Mutations in a minibinder against a TfoX N-terminal domain-containing protein

The target is a TfoX N-terminal domain-containing protein from Pseudomonadota.

Target sequence: MAFDEGLAERLRDEFRERHDIAEKRMFGGLAFMLHGHMCVGIVDDTLVVRVGAERYEEALRRAHARPMDFTGRPLTGFVMVAPPGFESDADLSRWVSRALRFNASLPPK

Starting binder sequence: SKEYVRETVSKIENTKPKNINFLFWQLYFQIEAEIEAAGDPEKKRQELIASWKEILKLVEAGTLKPDDKKTREELAKEMIELLKALQ

The predicted pose of the binder on its target:
Amino acid sequence: MAFDEGLAERLRDEFRERHDIAEKRMFGGLAFMLHGHMCVGIVDDTLVVRVGAERYEEALRRAHARPMDFTGRPLTGFVMVAPPGFESDADLSRWVSRALRFNASLPPK
Amino acid sequence: SKEYVRETVSKIENTKPKNINFLFWQLYFQIEAEIEAAGDPEKKRQELIASWKEILKLVEAGTLKPDDKKTREELAKEMIELLKALQ
Repeated sequence: MAFDEGLAERLRDEFRERHDIAEKRMFGGLAFMLHGHMCVGIVDDTLVVRVGAERYEEALRRAHARPMDFTGRPLTGFVMVAPPGFESDADLSRWVSRALRFNASLPPK
Repeated sequence: SKEYVRETVSKIENTKPKNINFLFWQLYFQIEAEIEAAGDPEKKRQELIASWKEILKLVEAGTLKPDDKKTREELAKEMIELLKALQ
């Protein structure tokens, strides 16, 4: 399974000024790693955003957001966003900001 | 632990083949988050690696239901990728 290359380019643009982002391709998806932690990712056409436990329920209330539940049980702190939820660059940037905020709370690996 | 292995096998058995790679996407990041949160991350990492080696042995032995050669080969490939990423 591939990931949407157009969304990947949009995320690269969001991280254009950064030098601490690494891309990792795994299991048919793409993850943008920051200081050794997953920050945002792409599975098929869907954005995956690590917002963390504290802001998880708030993030899930956003339009087009849903739990990441491939195992049959939601992974707290990880939100999947369908394409309408990041259609505009402003909406995409807002999701990226949520992920960057949580990543800042983690000790670097 | 034997409980982790049993629960994980159940999740795999209940996953449609077309969703197996997405299952492993979530499992990998779930495992890394658990390691990050552990009081002793290196000990937790080694425990999870050992558990996944046990699960791989079960897959290689053909004990997962339904036993299907193509599905077993795909699962083994994904588990090897997971173990490589954790080490």

All structures and binding outcomes described here are computed predictions, not experimental measurements.

Trial 1. The binder is mutated from L to F at position 48, a helix 3 site with no steady target contact. Predicted affinity is essentially unchanged, and the starting design remains the incumbent. The phenylalanine also makes no steady contact, which probably explains its indifference, although binder K11 now meets target T71.

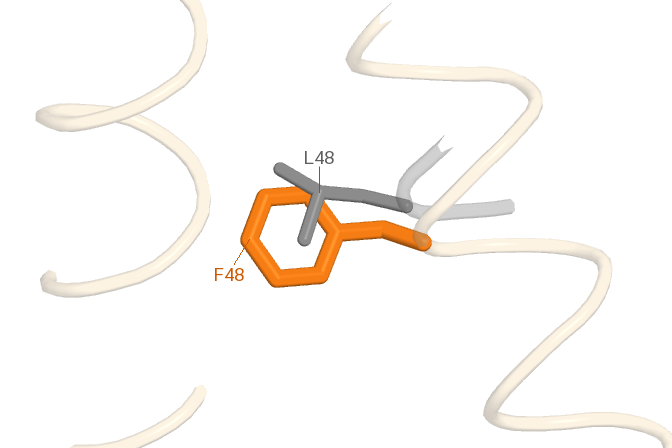
L to F at position 48, with the old side chain gray and the new one orange; target residues, blue in close-ups, are too distant to appear. The close-ups each come from a single predicted structure, whose polar contacts are dashed; the text goes by what most predictions agree on, which may be fewer bonds.

Trial 2. Helix 2 receives F to L at position 24 and Q to K at position 30, where the original residues touch target F27 and L75, respectively. The predicted effect is neutral, and neither mutation is kept. Each replacement retains its partner, suggesting that leucine can stand in for the ring and lysine for the polar glutamine.

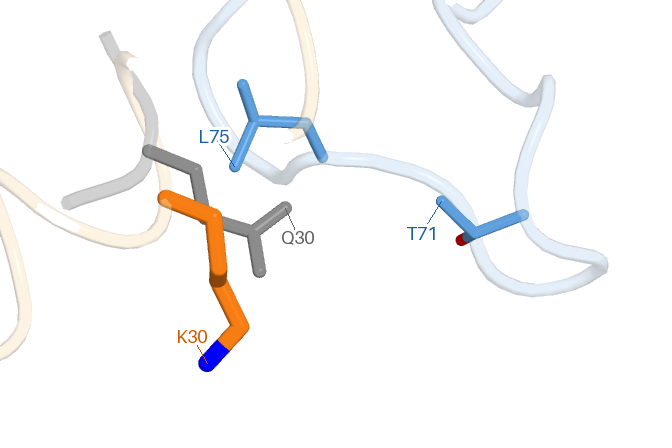
Q to K at position 30, with target T71 and L75.

Trial 3. F to I at position 24 accompanies W to H at position 25. Both original residues touch target F27, and the tryptophan also reaches G29, M38, G41, V43 and M68. The modelled interface deteriorates sharply, so the incumbent stays. Isoleucine still meets target F27, but histidine reaches only M26 and F27. A smaller, more polar ring probably suits this nonpolar surface poorly, though the mutations are not separated.

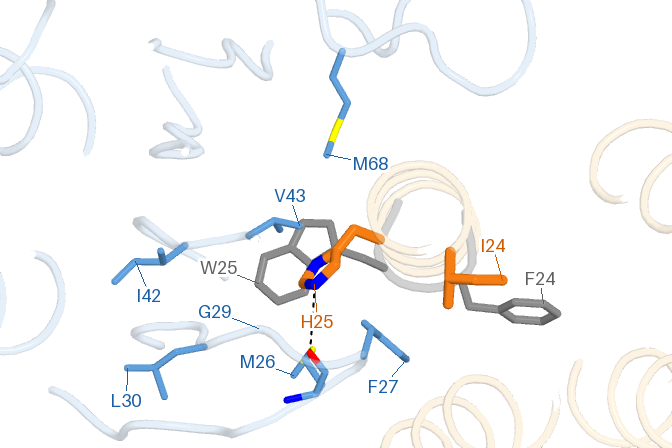
W to H at position 25 and F to I at position 24, with target M26, F27, G29, V43 and M68.

Trial 4. The mutations are Q to I at position 26 and Q to I at position 30. Both glutamines touch target L75; the first also lies along target M68 to T71, hydrogen-bonding to T71 and the backbone of F70 and R73. Predicted affinity is lower, and the pair is dropped. Binder I30 keeps its contact, while I26 touches only target M68 and F70. Its side chain cannot hydrogen-bond to the loop, a plausible cost, although either mutation could contribute.

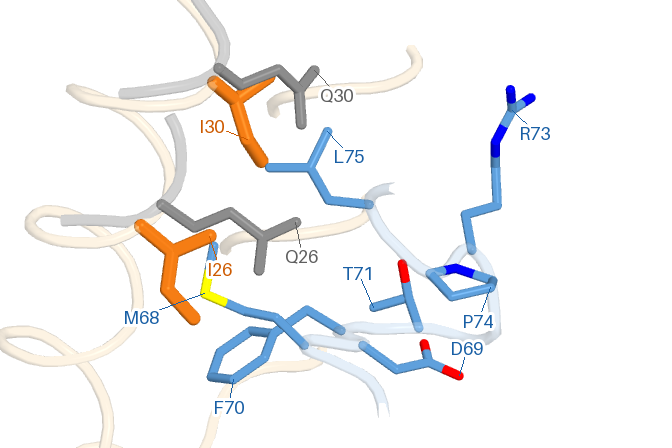
Q to I at positions 26 and 30, with target M68, F70, T71, R73 and L75.

Trial 5. W to M at position 25 replaces the ring lying against target F27, G29, M38, G41, V43 and M68. The modelled interface fares about as well as before, and the incumbent stands. Methionine touches target M26, F27, G29 and V43. Its flexible, nonpolar chain may preserve enough of the burial that histidine gave up.

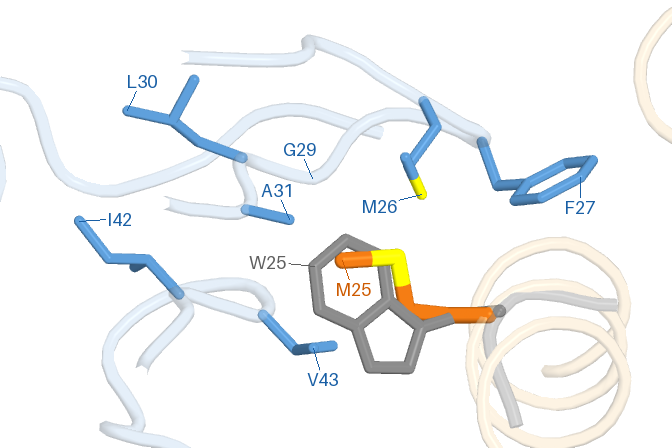
W to M at position 25, with target M26, F27, G29 and V43.

Trial 6. Q to L at position 30 alters a residue resting against target L75. This is expected to hurt and is not adopted. Leucine keeps that contact, and binder Q26 even gains hydrogen bonds to the target backbone, so the contacts do not explain the result. Together with the lysine and isoleucine variants, it hints that position 30 prefers a polar side chain.

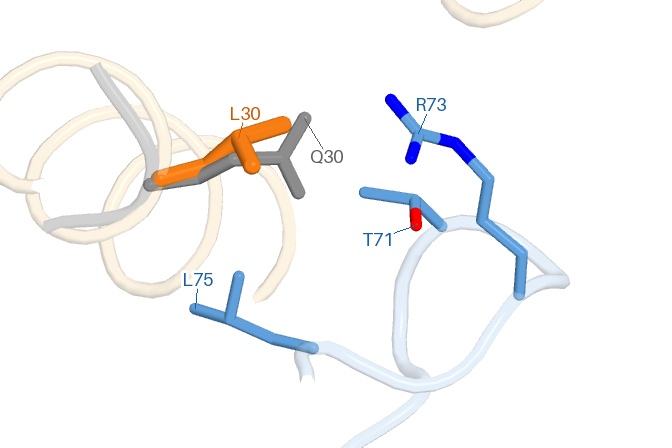
Q to L at position 30, with target T71, R73 and L75.

Trial 7. E to Q at position 36 neutralizes a glutamate that hydrogen-bonds to target H37 and forms salt bridges with R50 and K109. The mutation is predicted to stabilize the complex, and this design becomes the incumbent. Glutamine has no steady target contact, but binder K11, N19 and F22 gain contacts with target T71, F70 and D44, respectively. Some others lapse, including the hydrogen bond from binder Y28 to target K24. Releasing the salt bridges may let the binder settle more favorably elsewhere.

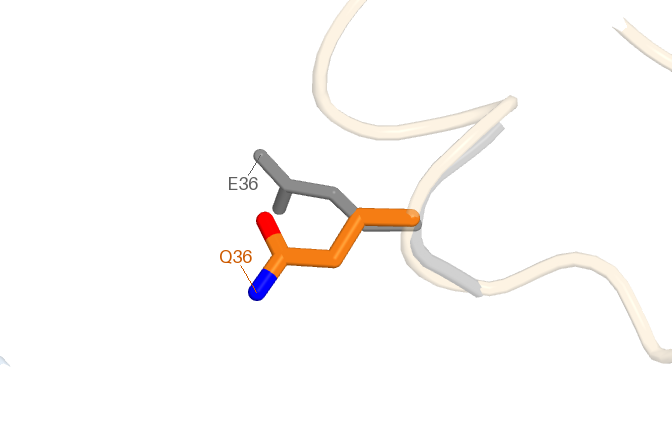
E to Q at position 36, with the old binder superimposed on the new pose and no target residue near enough to draw.

Trial 8. E to V at position 78 changes a helix 4 residue that touches target F27 in the incumbent. The predicted effect is negative, so glutamate stays. Valine only grazes that ring, and the salt bridge from binder E32 to target K109 disappears. The short, branched side chain probably lacks the necessary reach.

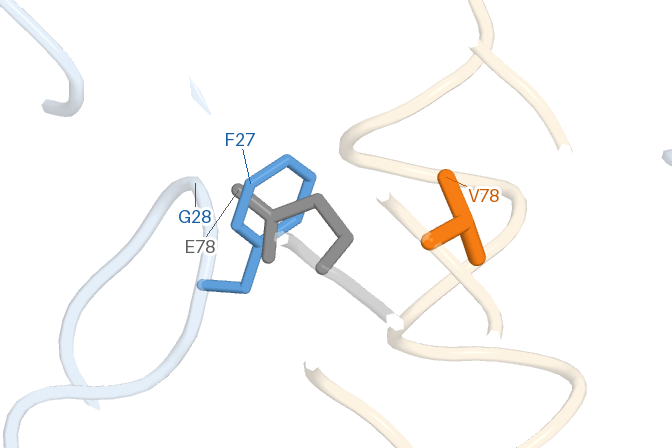
E to V at position 78, with target F27 and G28.

Trial 9. F to V at position 22 is paired with E to I at position 78. The phenylalanine covers target V43, D44, T46, F70 and M80, while the glutamate meets F27. Predicted affinity is much lower, and both mutations are discarded. Valine retains only target M80, isoleucine has no steady contact, and binder W25 loses its hydrogen bond to the backbone of target M26. Loosening both sites may shift the binder, but neither mutation can be blamed alone.

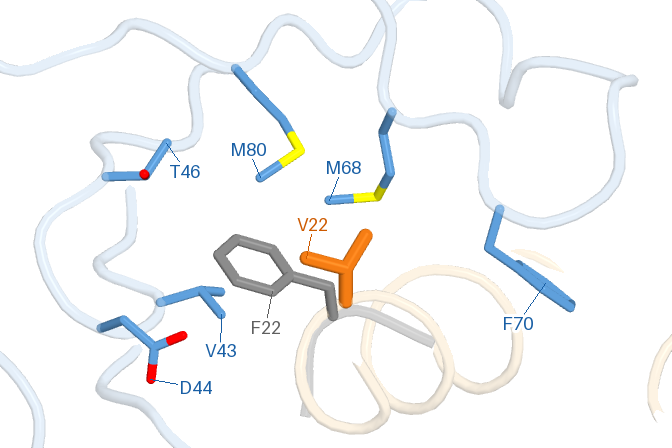
F to V at position 22, with target V43, D44, T46, F70 and M80.

Trial 10. N to T at position 19 replaces an asparagine that leans on target F70. This is predicted to destabilize the complex greatly, leaving the incumbent in place. Threonine makes no lasting target contact. Its branching near the backbone may suit this part of helix 2 poorly, as the lost contact alone hardly explains so large an effect.

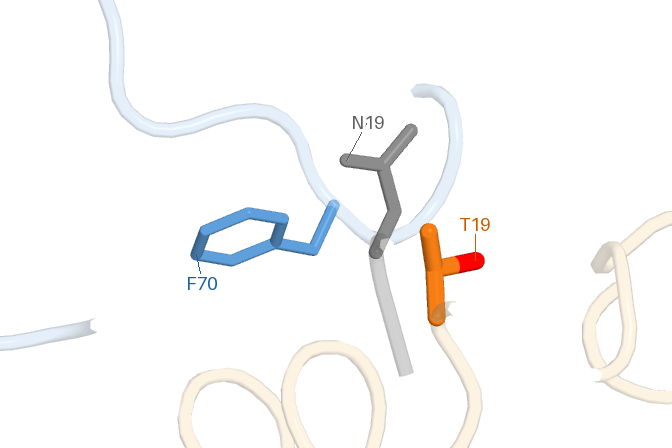
N to T at position 19, with target F70.

Trial 11. The binder receives N to K at position 21, which touches target F27, and I to A at position 31, which has no steady partner. Predicted affinity hardly moves, and neither is retained. Lysine forms a salt bridge with target D44 and meets A2, G28 and V43, while alanine remains off the interface. These gains may be offset by leaving target F27 and by stripping water from the charges.

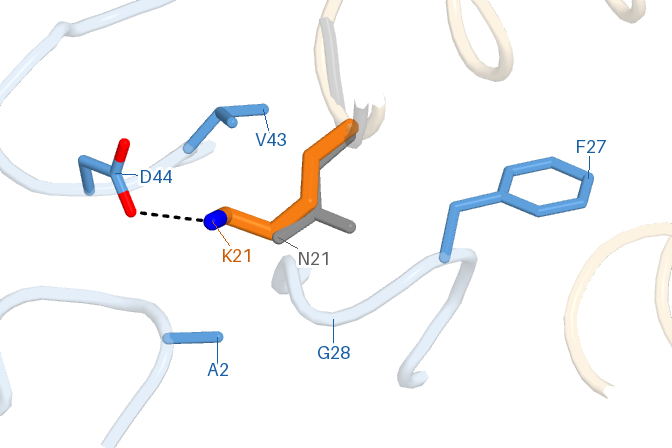
N to K at position 21, with target A2, F27, G28, V43 and D44.

Trial 12. L to V at position 23 and L to V at position 82 shorten residues touching target F70 and F27, respectively. The pair is expected to hurt and is set aside. Binder V23 keeps its partner, but V82 only brushes target F27, whose backbone loses a hydrogen bond with binder E81. Looser packing there is a possible cause, as is valine's lower helix propensity at either site.

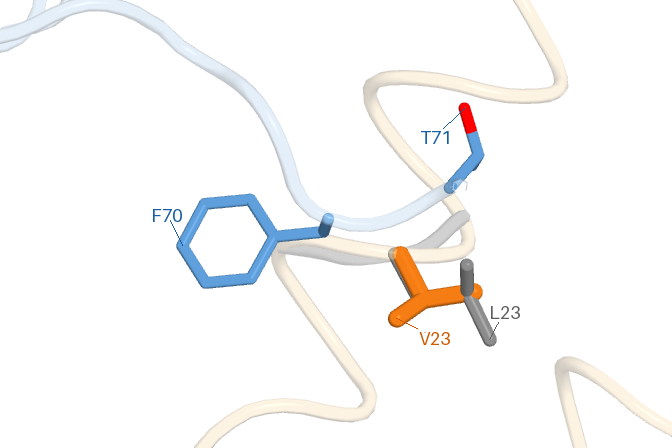
L to V at position 23, with target F70 and T71.

Trial 13. Y to F at position 28 comes with E to V at position 73. The tyrosine lies against target M26 and F27; the glutamate has no steady target contact. The modelled interface improves, and both mutations enter the incumbent. Phenylalanine keeps the same partners and valine gains none. Binder N21 now hydrogen-bonds to the backbone of target F27 as binder E81 lets go, while binder L75 reaches target F27 and binder E78 reaches target M26. Removing the hydroxyl may favor this nonpolar patch, or valine may reposition helix 4; their contributions are unresolved.

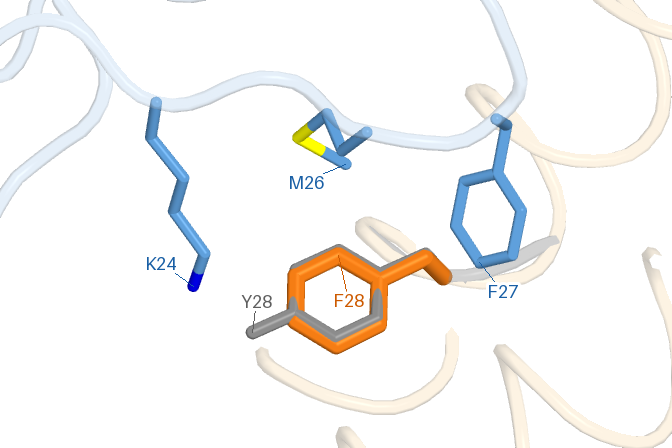
Y to F at position 28, with target K24, M26 and F27.

Trial 14. N to V at position 21 is combined with W to M at position 25. The asparagine hydrogen-bonds to the backbone of target F27, and the tryptophan to that of M26 while covering a surface that includes A31, M38, V43 and V48. Predicted affinity is lower, so the incumbent holds. Valine touches target F27 and V43, methionine only M26 and F27, and neither hydrogen bond survives. Since methionine was tolerated earlier, the cost may come from valine, the combination or the altered surroundings.

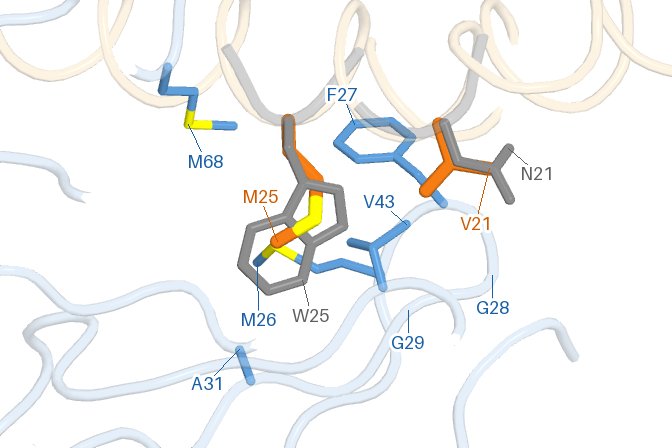
W to M at position 25 and N to V at position 21, with target M26, F27, A31 and V43.

Trial 15. The mutations are N to R at position 19, beside target F70, and F to L at position 29, against target M26, M38 and F78. Little change in binding is predicted, and neither is carried forward. Arginine keeps target F70, unlike threonine, and leucine touches target M38, L75 and F78. Each seems to preserve the main role of its predecessor.

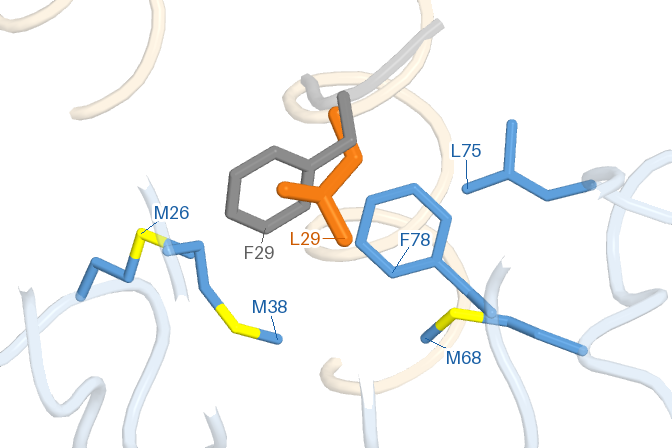
F to L at position 29, with target M26, M38, L75 and F78.

Trial 16. F to N at position 22 removes the ring spanning target V43, D44, T46, F70 and M80. The predicted effect is negligible, and the incumbent is unchanged. Asparagine retains target V43 and F70, both of which valine lost in trial 9. Those contacts may matter more than an aromatic ring does.

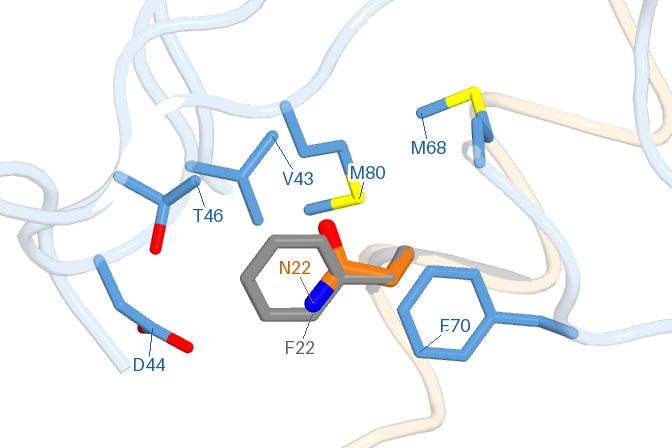
F to N at position 22, with target V43, D44, T46, F70 and M80.

The best design is that of trial 13, carrying Y to F at position 28, E to Q at position 36 and E to V at position 73. Its predicted affinity is much higher than that of the starting binder, and its interface is modelled with confidence.

Final binder sequence: SKEYVRETVSKIENTKPKNINFLFWQLFFQIEAEIQAAGDPEKKRQELIASWKEILKLVEAGTLKPDDKKTRVELAKEMIELLKALQ

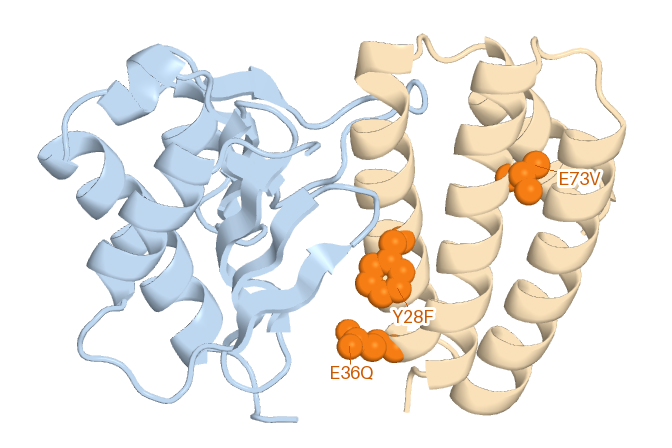
The final complex, with the target pale blue, the binder pale orange and side chains that differ from the start as orange spheres.

The predictions favor a binder that surrounds target M26 and F27 using helices 2 and 4. Binder F24, F28, L75, M79 and L82 supply nonpolar surface, while N21 and E78 add hydrogen bonds to the target backbone. Binder position 25 suits a large nonpolar side chain, with tryptophan reaching furthest across the target's strands and methionine tolerated in the starting design. Position 29 extends this nonpolar face with phenylalanine or, apparently, leucine.

Along the target loop from M68 to L75, the favored binder has a hydrogen-bonding glutamine at position 26, a polar residue at 30, and side chains at 19 and 22 that reach target F70. Neutral glutamine is preferred to glutamate at binder position 36, despite the salt bridges it gives up.

The predictions argue against threonine at binder position 19, leucine at 30 and valine at 78. With less certainty, because they come from paired mutations, they also disfavor histidine at 25 and valine or isoleucine replacements that shed contacts or hydrogen bonds at 21, 22, 26, 78 and 82.